# Mutational analysis of a nanobody designed against a LytTR family regulator

The target was a LytTR family transcriptional regulator from Bacteroidota.

Target sequence: MQLGILLQQMSSKTENVKQIVIKDIDKTYFIKMDDILYCEAEGSYTKFYLTNSDPIFVSRNLRYYEDLLGPAGFFRTHHSCLVNPSKIKIYDRKTDSGTLILEGGHSIPVSQRKKEMVLQLLESRSF

Starting nanobody sequence: EVQLVESGGGVVQPGGSLRLSCVASRIIFSSNEFAWYRQTPGNQRDWLATIDSRGEEFYADSVKGRFTVSRDNAKNTVYLQMNSLRPEDTALYYCRDLRWSYWGQGTLVTVSS

Computed backbone of the complex, before any changes:
């Protein structure tokens, strides 16, 4: 069982990036996790920012997606922002709590409360 | 959706300067963040600079100190001031509203003697 799971994970990495199902009111999206830059809360809705595609608005709140995407490493930098850590290119610290620059130049603020957790998570990714 | 039109490209000598403009057609300009990119043939578009809705500026290492992004909310315009230009800065330059995935035709900058 453990070897079979490991081999399946290795095969999945070489052929297809893991997907998430995102339901809109009138359609369903099948989105590769690697295409997600970050998610932003808009009231009870969540906006998904994607690489090379327009944003998607969905009727589930950000907490639902934090729970769903958390195991893949997505984390909150702000009460309204959930970031894909694989898309972070720069942590700019000219402000007190800092700003993350994602692939494509998107700037994401880091709240003061989240600063230390963000720093720890980014340091664990250095190798 | 936002429509953005880049302009100001041209031919300039090494060491020269050029200012690019990006005019937005949408009334909600002041709440958006904008970025500049460049692309050479056969390569993907490279991010250069971002300016957020508060006017904070962020730069790629390759252009930091030479390029300056700015915005004029009254004119719905984002600028890229390019100084100390080098032949390797020759590219097609694009601006983008980061809440939208549209790419225009860009404006061509050629740095040669």
């Amino acid at each position: 069982m453990q070897l079979g799971i490991l081999l399946q994970q290795m095969s999945s990495k070489t052929e297809n990036v893991k997907q998430i199902v995102i339901k809109d009111i009138d359609k369903t999206y099948f989105i590769k996790m690697d295409d997600i830059l970050y998610c932003e809360a808009e009231g009870s809705y969540t906006k998904f920012y994607l690489t090379n595609s327009d944003p998607i608005f969905v009727s589930r709140n950000l907490r639902y997606y934090e729970d769903l995407l958390g195991p893949a490493g997505f984390f909150r930098t702000h009460h309204s922002c959930l970031v894909n850590p694989s898309k972070i290119k720069i942590y700019d610290r000219k402000t007190d709590s800092g700003t993350l620059i994602l692939e494509g130049g998107h700037s994401i603020p880091v709240s003061q409360r989240k600063k230390e957790m963000v720093l720890q998570l980014l340091e664990s990714r250095s190798f | 959706e936002v429509q953005l039109v880049e302009s100001g490209g041209g031919v300039v000598q090494p060491g020269g300067s050029l200012r690019l403009s990006c005019v937005a057609s949408r009334i909600i300009f002041s709440s958006n963040e904008f970025a500049w990119y460049r692309q050479t043939p056969g390569n993907q578009r490279d991010w250069l600079a971002t300016i957020d809705s508060r006017g904070e500026e962020f730069y790629a290492d390759s252009v930091k100190g030479r390029f300056t992004v700015s915005r004029d909310n009254a004119k719905n315009t984002v600028y890229l001031q390019m100084n100390s230009l080098r032949p390797e800065d020759t590219a097609l330059y694009y601006c983008r509203d980061l809440r939208w995935s549209y790419w225009g035709q860009g404006t061509l900058v050629t740095v040669s003697s």

All structures and effects of mutation were inferred by computation rather than measured.

## 1. Positions 58 and 99

The starting nanobody served as the template until a better design replaced it. On mutation of phenylalanine 58 to isoleucine and arginine 99 to histidine, predicted engagement of the target waned sharply. Phe58, in CDR2, had lain against target Asp92, Lys94, Thr99, Ile101 and Ser107, while Arg99, in CDR3, had been near the like charge of target Lys47. The design could not be placed reliably on the target. Isoleucine may have covered too little of the ring's footprint, although the mutations were not separated.

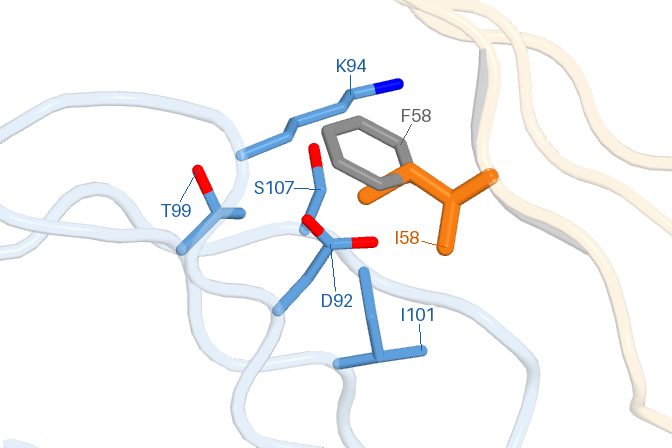
Phenylalanine 58 (gray) to isoleucine (orange), overlaid on the template pose, with target Asp92, Lys94, Thr99, Ile101 and Ser107 (blue). Only one of the repeated predictions is pictured each time, with dashes for its possible hydrogen bonds; the text counts only contacts that most of the models share.

## 2. Positions 96 and 99

Mutating arginine 96 to asparagine and arginine 99 to glutamine left the modelled hold on the target far looser, with no dependable binding geometry. Binder Arg96 had only grazed target Gly104 and His106, and Arg99 had faced a like charge, so the contacts did not explain the loss.

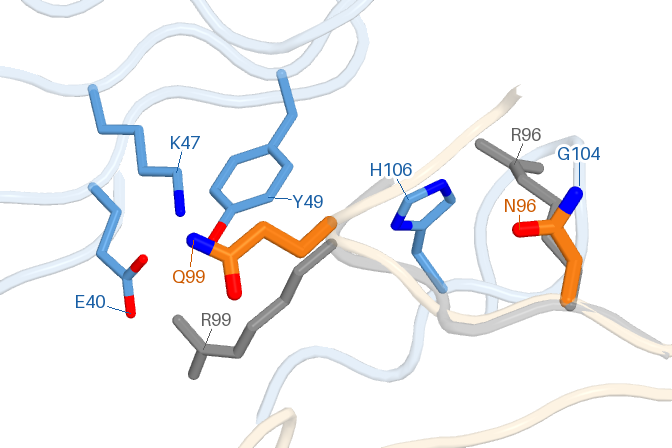
Arginine 96 to asparagine and arginine 99 to glutamine, overlaid on the template pose near target Lys47, Gly104 and His106.

## 3. Positions 33 and 57

With glutamate 33 changed to arginine and glutamate 57 to isoleucine, the design was predicted to associate about as readily as the template, which was retained. In CDR1, residue 33 traded hydrogen bonds with target Ser107 for a salt bridge to Glu40 and a hydrogen bond to Tyr49. Ile57 kept the backbone hydrogen bond to target Lys94. Binder Arg54 and Glu56 gained contact with target Thr99 and Thr95, respectively, while binder Trp47 lost target Gly104. Gains and losses apparently balanced.

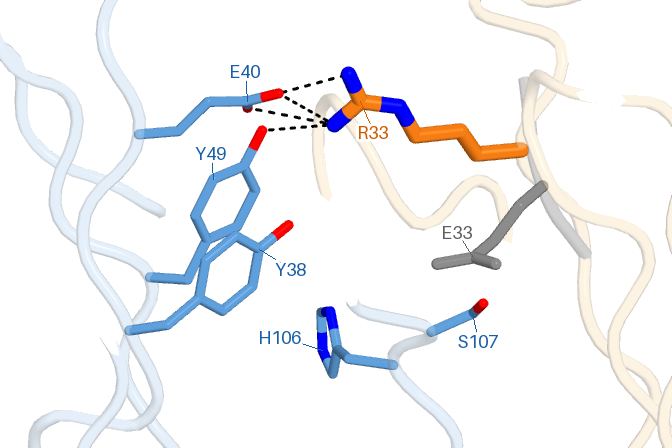
Glutamate 33 to arginine, with target Glu40, Tyr49 and Ser107.

## 4. Positions 57 and 98

Mutation of glutamate 57 to asparagine and leucine 98 to isoleucine compromised predicted affinity. Asn57 preserved the backbone bond to target Lys94, and Ile98 rested against target Gly105 as well as leucine's partner, His106. Binder Arg99 also met target Tyr49. These added contacts offered no evident reason for the decline.

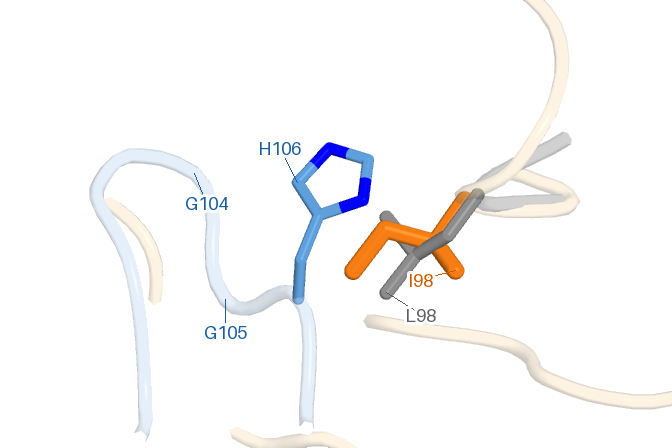
Leucine 98 to isoleucine, with target Gly104, Gly105 and His106.

## 5. Positions 33 and 58

After mutation of glutamate 33 to asparagine and phenylalanine 58 to valine, computed binding deteriorated greatly, and the nanobody's placement became uncertain. Glu33 had hydrogen-bonded to the backbone and side chain of target Ser107. Design 3 had tolerated losing those bonds, albeit with compensation, so removal of the aromatic ring seemed the likelier cause.

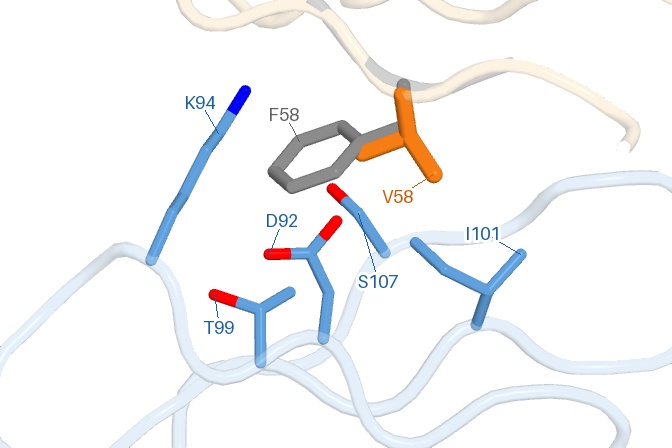
Phenylalanine 58 to valine, overlaid on the template pose with target Asp92, Lys94, Thr99, Ile101 and Ser107.

## 6. Positions 98 and 99

With leucine 98 mutated to arginine and arginine 99 to glycine, predicted engagement fell steeply. No reliable complex emerged. Leu98 had supplied a nonpolar surface to target His106, for which a charged side chain may have been a poor substitute, and glycine may also have made CDR3 too flexible.

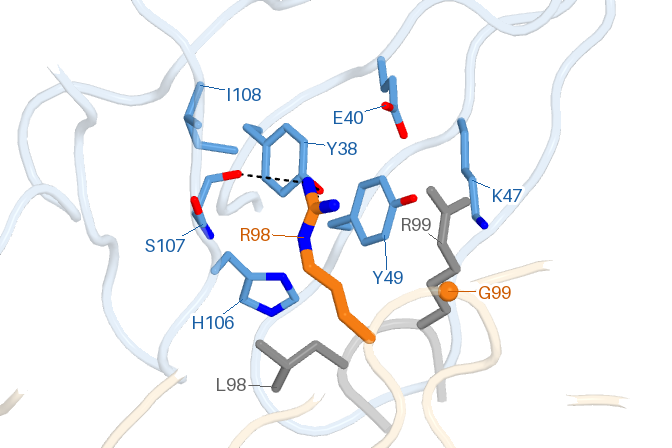
Leucine 98 to arginine and arginine 99 to glycine, with target Glu40, Lys47, Tyr49 and His106.

## 7. Positions 50 and 59

Changing threonine 50 to serine and tyrosine 59 to aspartate greatly loosened the modelled hold and left the orientation unresolved. Thr50 had hydrogen-bonded to the backbone of target Gly105, whereas Tyr59 had only brushed target Ile90. Serine retained a hydroxyl, so the cost may have come from the missing methyl group or from replacing an aromatic ring with a charge.

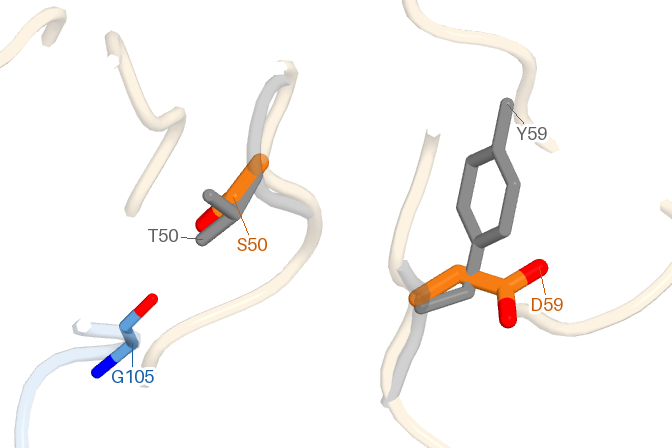
Threonine 50 to serine and tyrosine 59 to aspartate, overlaid on the template pose with target Gly105.

## 8. Positions 98 and 101

Mutation of leucine 98 to serine and serine 101 to tryptophan severely compromised expected affinity. Ser98 made a backbone hydrogen bond to target His106 in place of leucine's packing. Trp101 still lay against target Ser53 and Asp54 but lacked serine's hydrogen bonds to Asp54. A small hydroxyl side chain plausibly suited that carboxylate better, though either mutation could have been responsible.

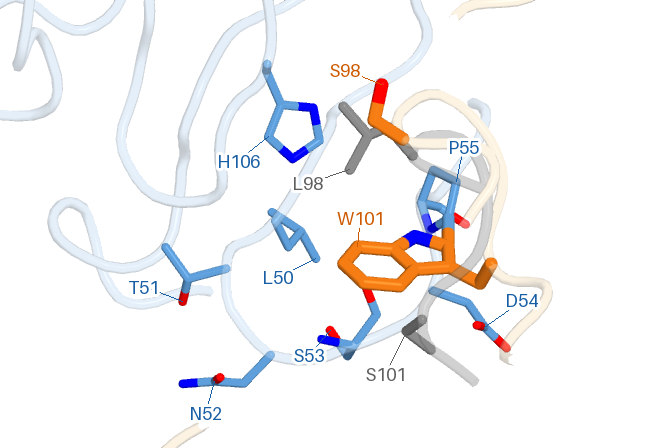
Leucine 98 to serine and serine 101 to tryptophan, with target Ser53, Asp54 and His106.

## 9. Positions 33 and 98

After mutation of glutamate 33 to leucine and leucine 98 to tyrosine, predicted binding was far poorer, and new contacts could not be assigned. A leucine side chain could not reproduce glutamate's hydrogen bonds to target Ser107, and tyrosine may have been too bulky beside target His106.

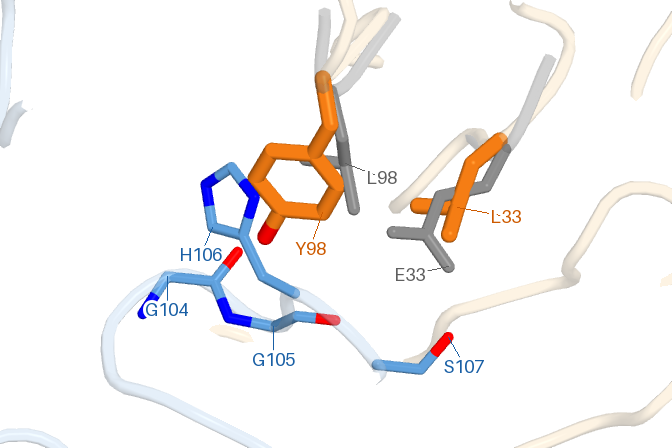
Glutamate 33 to leucine and leucine 98 to tyrosine, overlaid on the template pose with target His106 and Ser107.

## 10. Positions 52 and 98

When aspartate 52 was mutated to serine and leucine 98 to tyrosine, computed engagement waned drastically, without a settled binding mode. Asp52 had scarcely reached target Ser107. Tyr98, shared with the preceding design, was the natural suspect for disturbing the fit at target His106, but it was not tested alone.

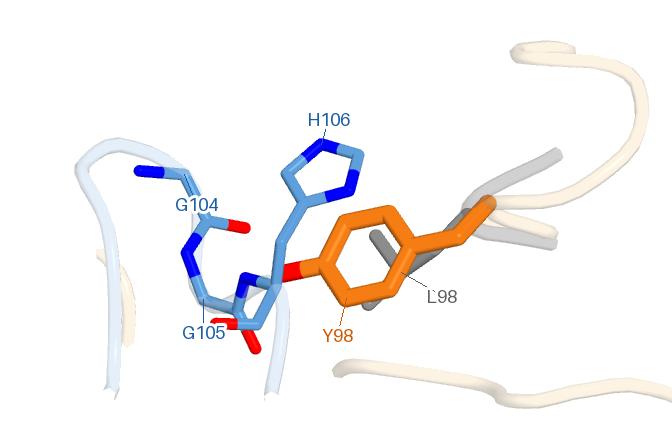
Leucine 98 to tyrosine, overlaid on the template pose with target Gly104, Gly105 and His106.

## 11. Positions 50 and 100

Mutating threonine 50 to glutamine and tryptophan 100 to lysine left the predicted hold much looser and the complex ill defined. Glutamine may have been too long to preserve threonine's bond to the backbone of target Gly105. Trp100 had leaned on target Asp54, and placing a complementary charge there did not rescue the design.

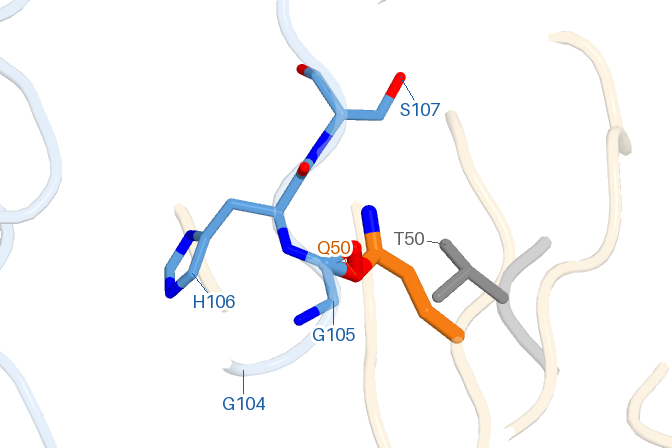
Threonine 50 to glutamine, with target Gly104, Gly105, His106 and Ser107.

## 12. Positions 98 and 100

Mutation of leucine 98 to isoleucine and tryptophan 100 to tyrosine greatly reduced modelled affinity. Ile98 again met target Gly105 and His106, while Tyr100 gave up the packing against target Asp54 and merely skimmed Lys47. Binder Glu56 reached target Thr95, and binder Arg99 no longer neighboured target Lys47, but this did not compensate. The loss exceeded that in design 4, which also carried Ile98, suggesting that the larger ring at position 100 mattered.

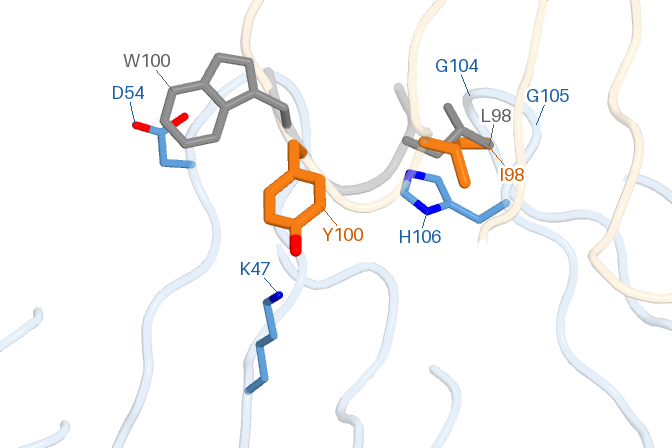
Leucine 98 to isoleucine and tryptophan 100 to tyrosine, with target Lys47, Asp54, Gly105 and His106.

## 13. Positions 56 and 99

With glutamate 56 changed to leucine and arginine 99 to glutamine, the design was predicted to associate more readily, and it became the template. Residue 56 shifted its marginal contact from target Lys94 to Thr95. Neutral Gln99 lightly touched target Lys47, Tyr49 and Pro55, plausibly relieving repulsion from Lys47, although Leu56 may have contributed. Since Gln99 was tolerated here, the decline in design 2 probably arose from replacing binder Arg96.

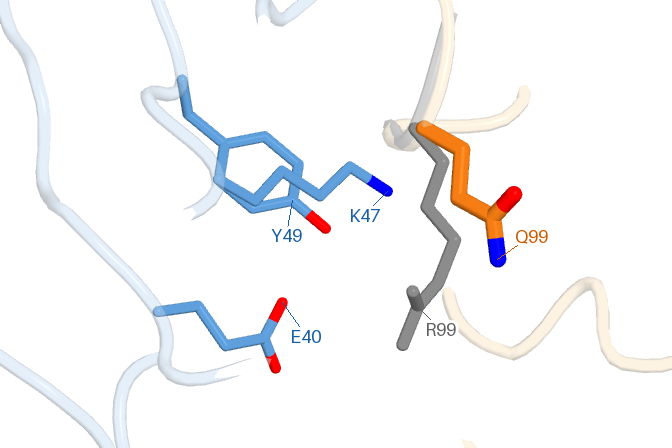
Arginine 99 to glutamine, with target Glu40, Lys47 and Tyr49.

## 14. Positions 52 and 57

After mutation of aspartate 52 to tyrosine and glutamate 57 to aspartate, computed binding deteriorated sharply relative to the new template. No trustworthy arrangement was obtained. Tyrosine may have crowded target Ser107, whereas residue 57 had bonded to target Lys94 through its backbone, which a shorter side chain need not have disturbed.

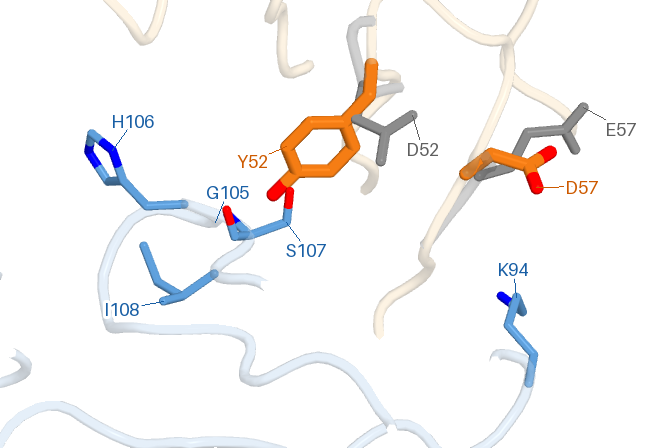
Aspartate 52 to tyrosine and glutamate 57 to aspartate, overlaid on the template pose with target Lys94 and Ser107.

## 15. Positions 33 and 57

On mutation of glutamate 33 to serine and glutamate 57 to aspartate, predicted engagement intensified, and both changes entered the template. Asp57 kept the backbone bond to target Lys94 and added a salt bridge, perhaps because its shorter side chain positioned the carboxylate better. Ser33 made no persistent contact, but binder Asp52 took over hydrogen bonding and packing at target Ser107, and binder Arg54 hydrogen-bonded to target Thr99. Neither mutation could be credited alone, though the result further implicated Tyr52 in design 14.

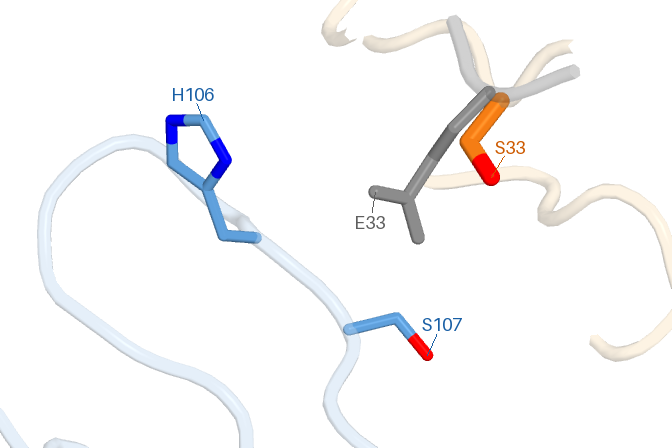
Glutamate 33 to serine, with target His106 and Ser107.

## 16. Positions 57 and 58

Changing aspartate 57 to tryptophan and phenylalanine 58 to glutamate left the modelled hold far looser than the updated template's, with the placement in doubt. Tryptophan could not form the salt bridge to target Lys94. Glutamate removed the aromatic surface and probably brought an unfavorable charge near target Asp92 and Ile101.

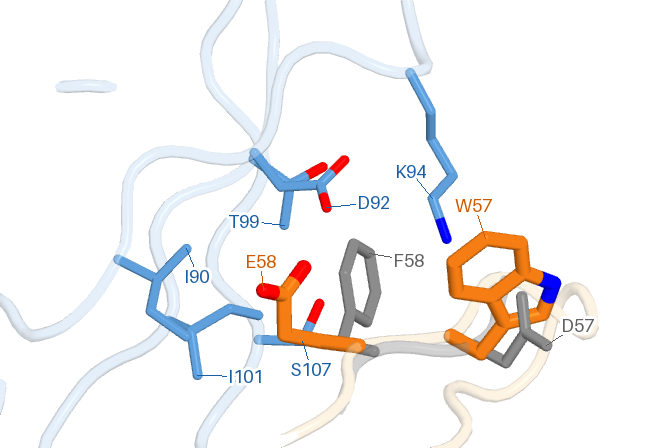
Aspartate 57 to tryptophan and phenylalanine 58 to glutamate, overlaid on the template pose with target Asp92, Lys94 and Ile101.

## 17. Positions 58 and 98

Mutation of phenylalanine 58 to asparagine and leucine 98 to methionine severely compromised predicted affinity, and no credible interface was found. Small, polar asparagine probably could not replace the ring against target Ile101 and its neighbours. Methionine was the more conservative change, but it may also have fitted target His106 less well.

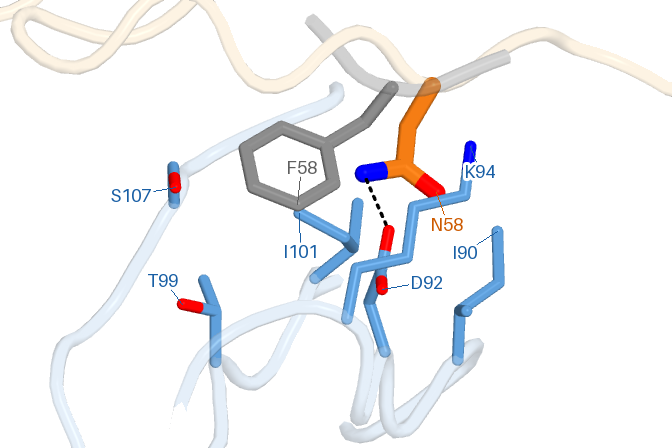
Phenylalanine 58 to asparagine, overlaid on the template pose with target Asp92, Lys94, Thr99, Ile101 and Ser107.

## Final design and target preferences

Design 15 was the best overall, combining glutamate 33 to serine, glutamate 56 to leucine, glutamate 57 to aspartate and arginine 99 to glutamine. It was predicted to bind better than the starting nanobody, and its interface was modelled with moderate confidence.

Final sequence: EVQLVESGGGVVQPGGSLRLSCVASRIIFSSNSFAWYRQTPGNQRDWLATIDSRGLDFYADSVKGRFTVSRDNAKNTVYLQMNSLRPEDTALYYCRDLQWSYWGQGTLVTVSS

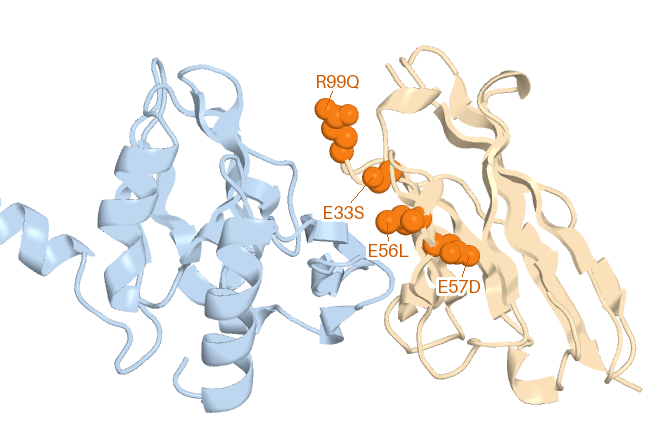
The final complex, with the target pale blue, the binder pale orange and the mutated side chains as orange spheres.

Because mutations came in pairs, preferences at single positions remained inferences. The predictions favored a hydrophobic centre, with binder Phe58 spread over target Asp92, Lys94, Thr99, Ile101 and Ser107, and binder Leu98 against target His106. The nanobody's framework residues Tyr37 and Trp47, never varied, met target Gly104, with Trp47 also covering target Ile90, Ile101 and Gly105.

Around this centre they favored short polar side chains: binder Thr50 at the backbone of target Gly105, Asp52 at target Ser107, Asp57 at target Lys94 and Ser101 at target Asp54. Binder Arg54 added a hydrogen bond to target Thr99. Neutral Gln99 appeared to suit the neighbourhood of target Lys47, and binder position 33 needed no direct contact.

The predictions disfavored every design that replaced binder Phe58, Leu98, Thr50, Asp52 or Ser101. The same held for binder Tyr59, Arg96 and Trp100, which were not among the main final contacts and may have supported the loops. On this evidence, the changes to avoid were loss of the central ring and added bulk at the short hydrogen-bonding positions, while the favored designs kept the central packing and adjusted the charges around it.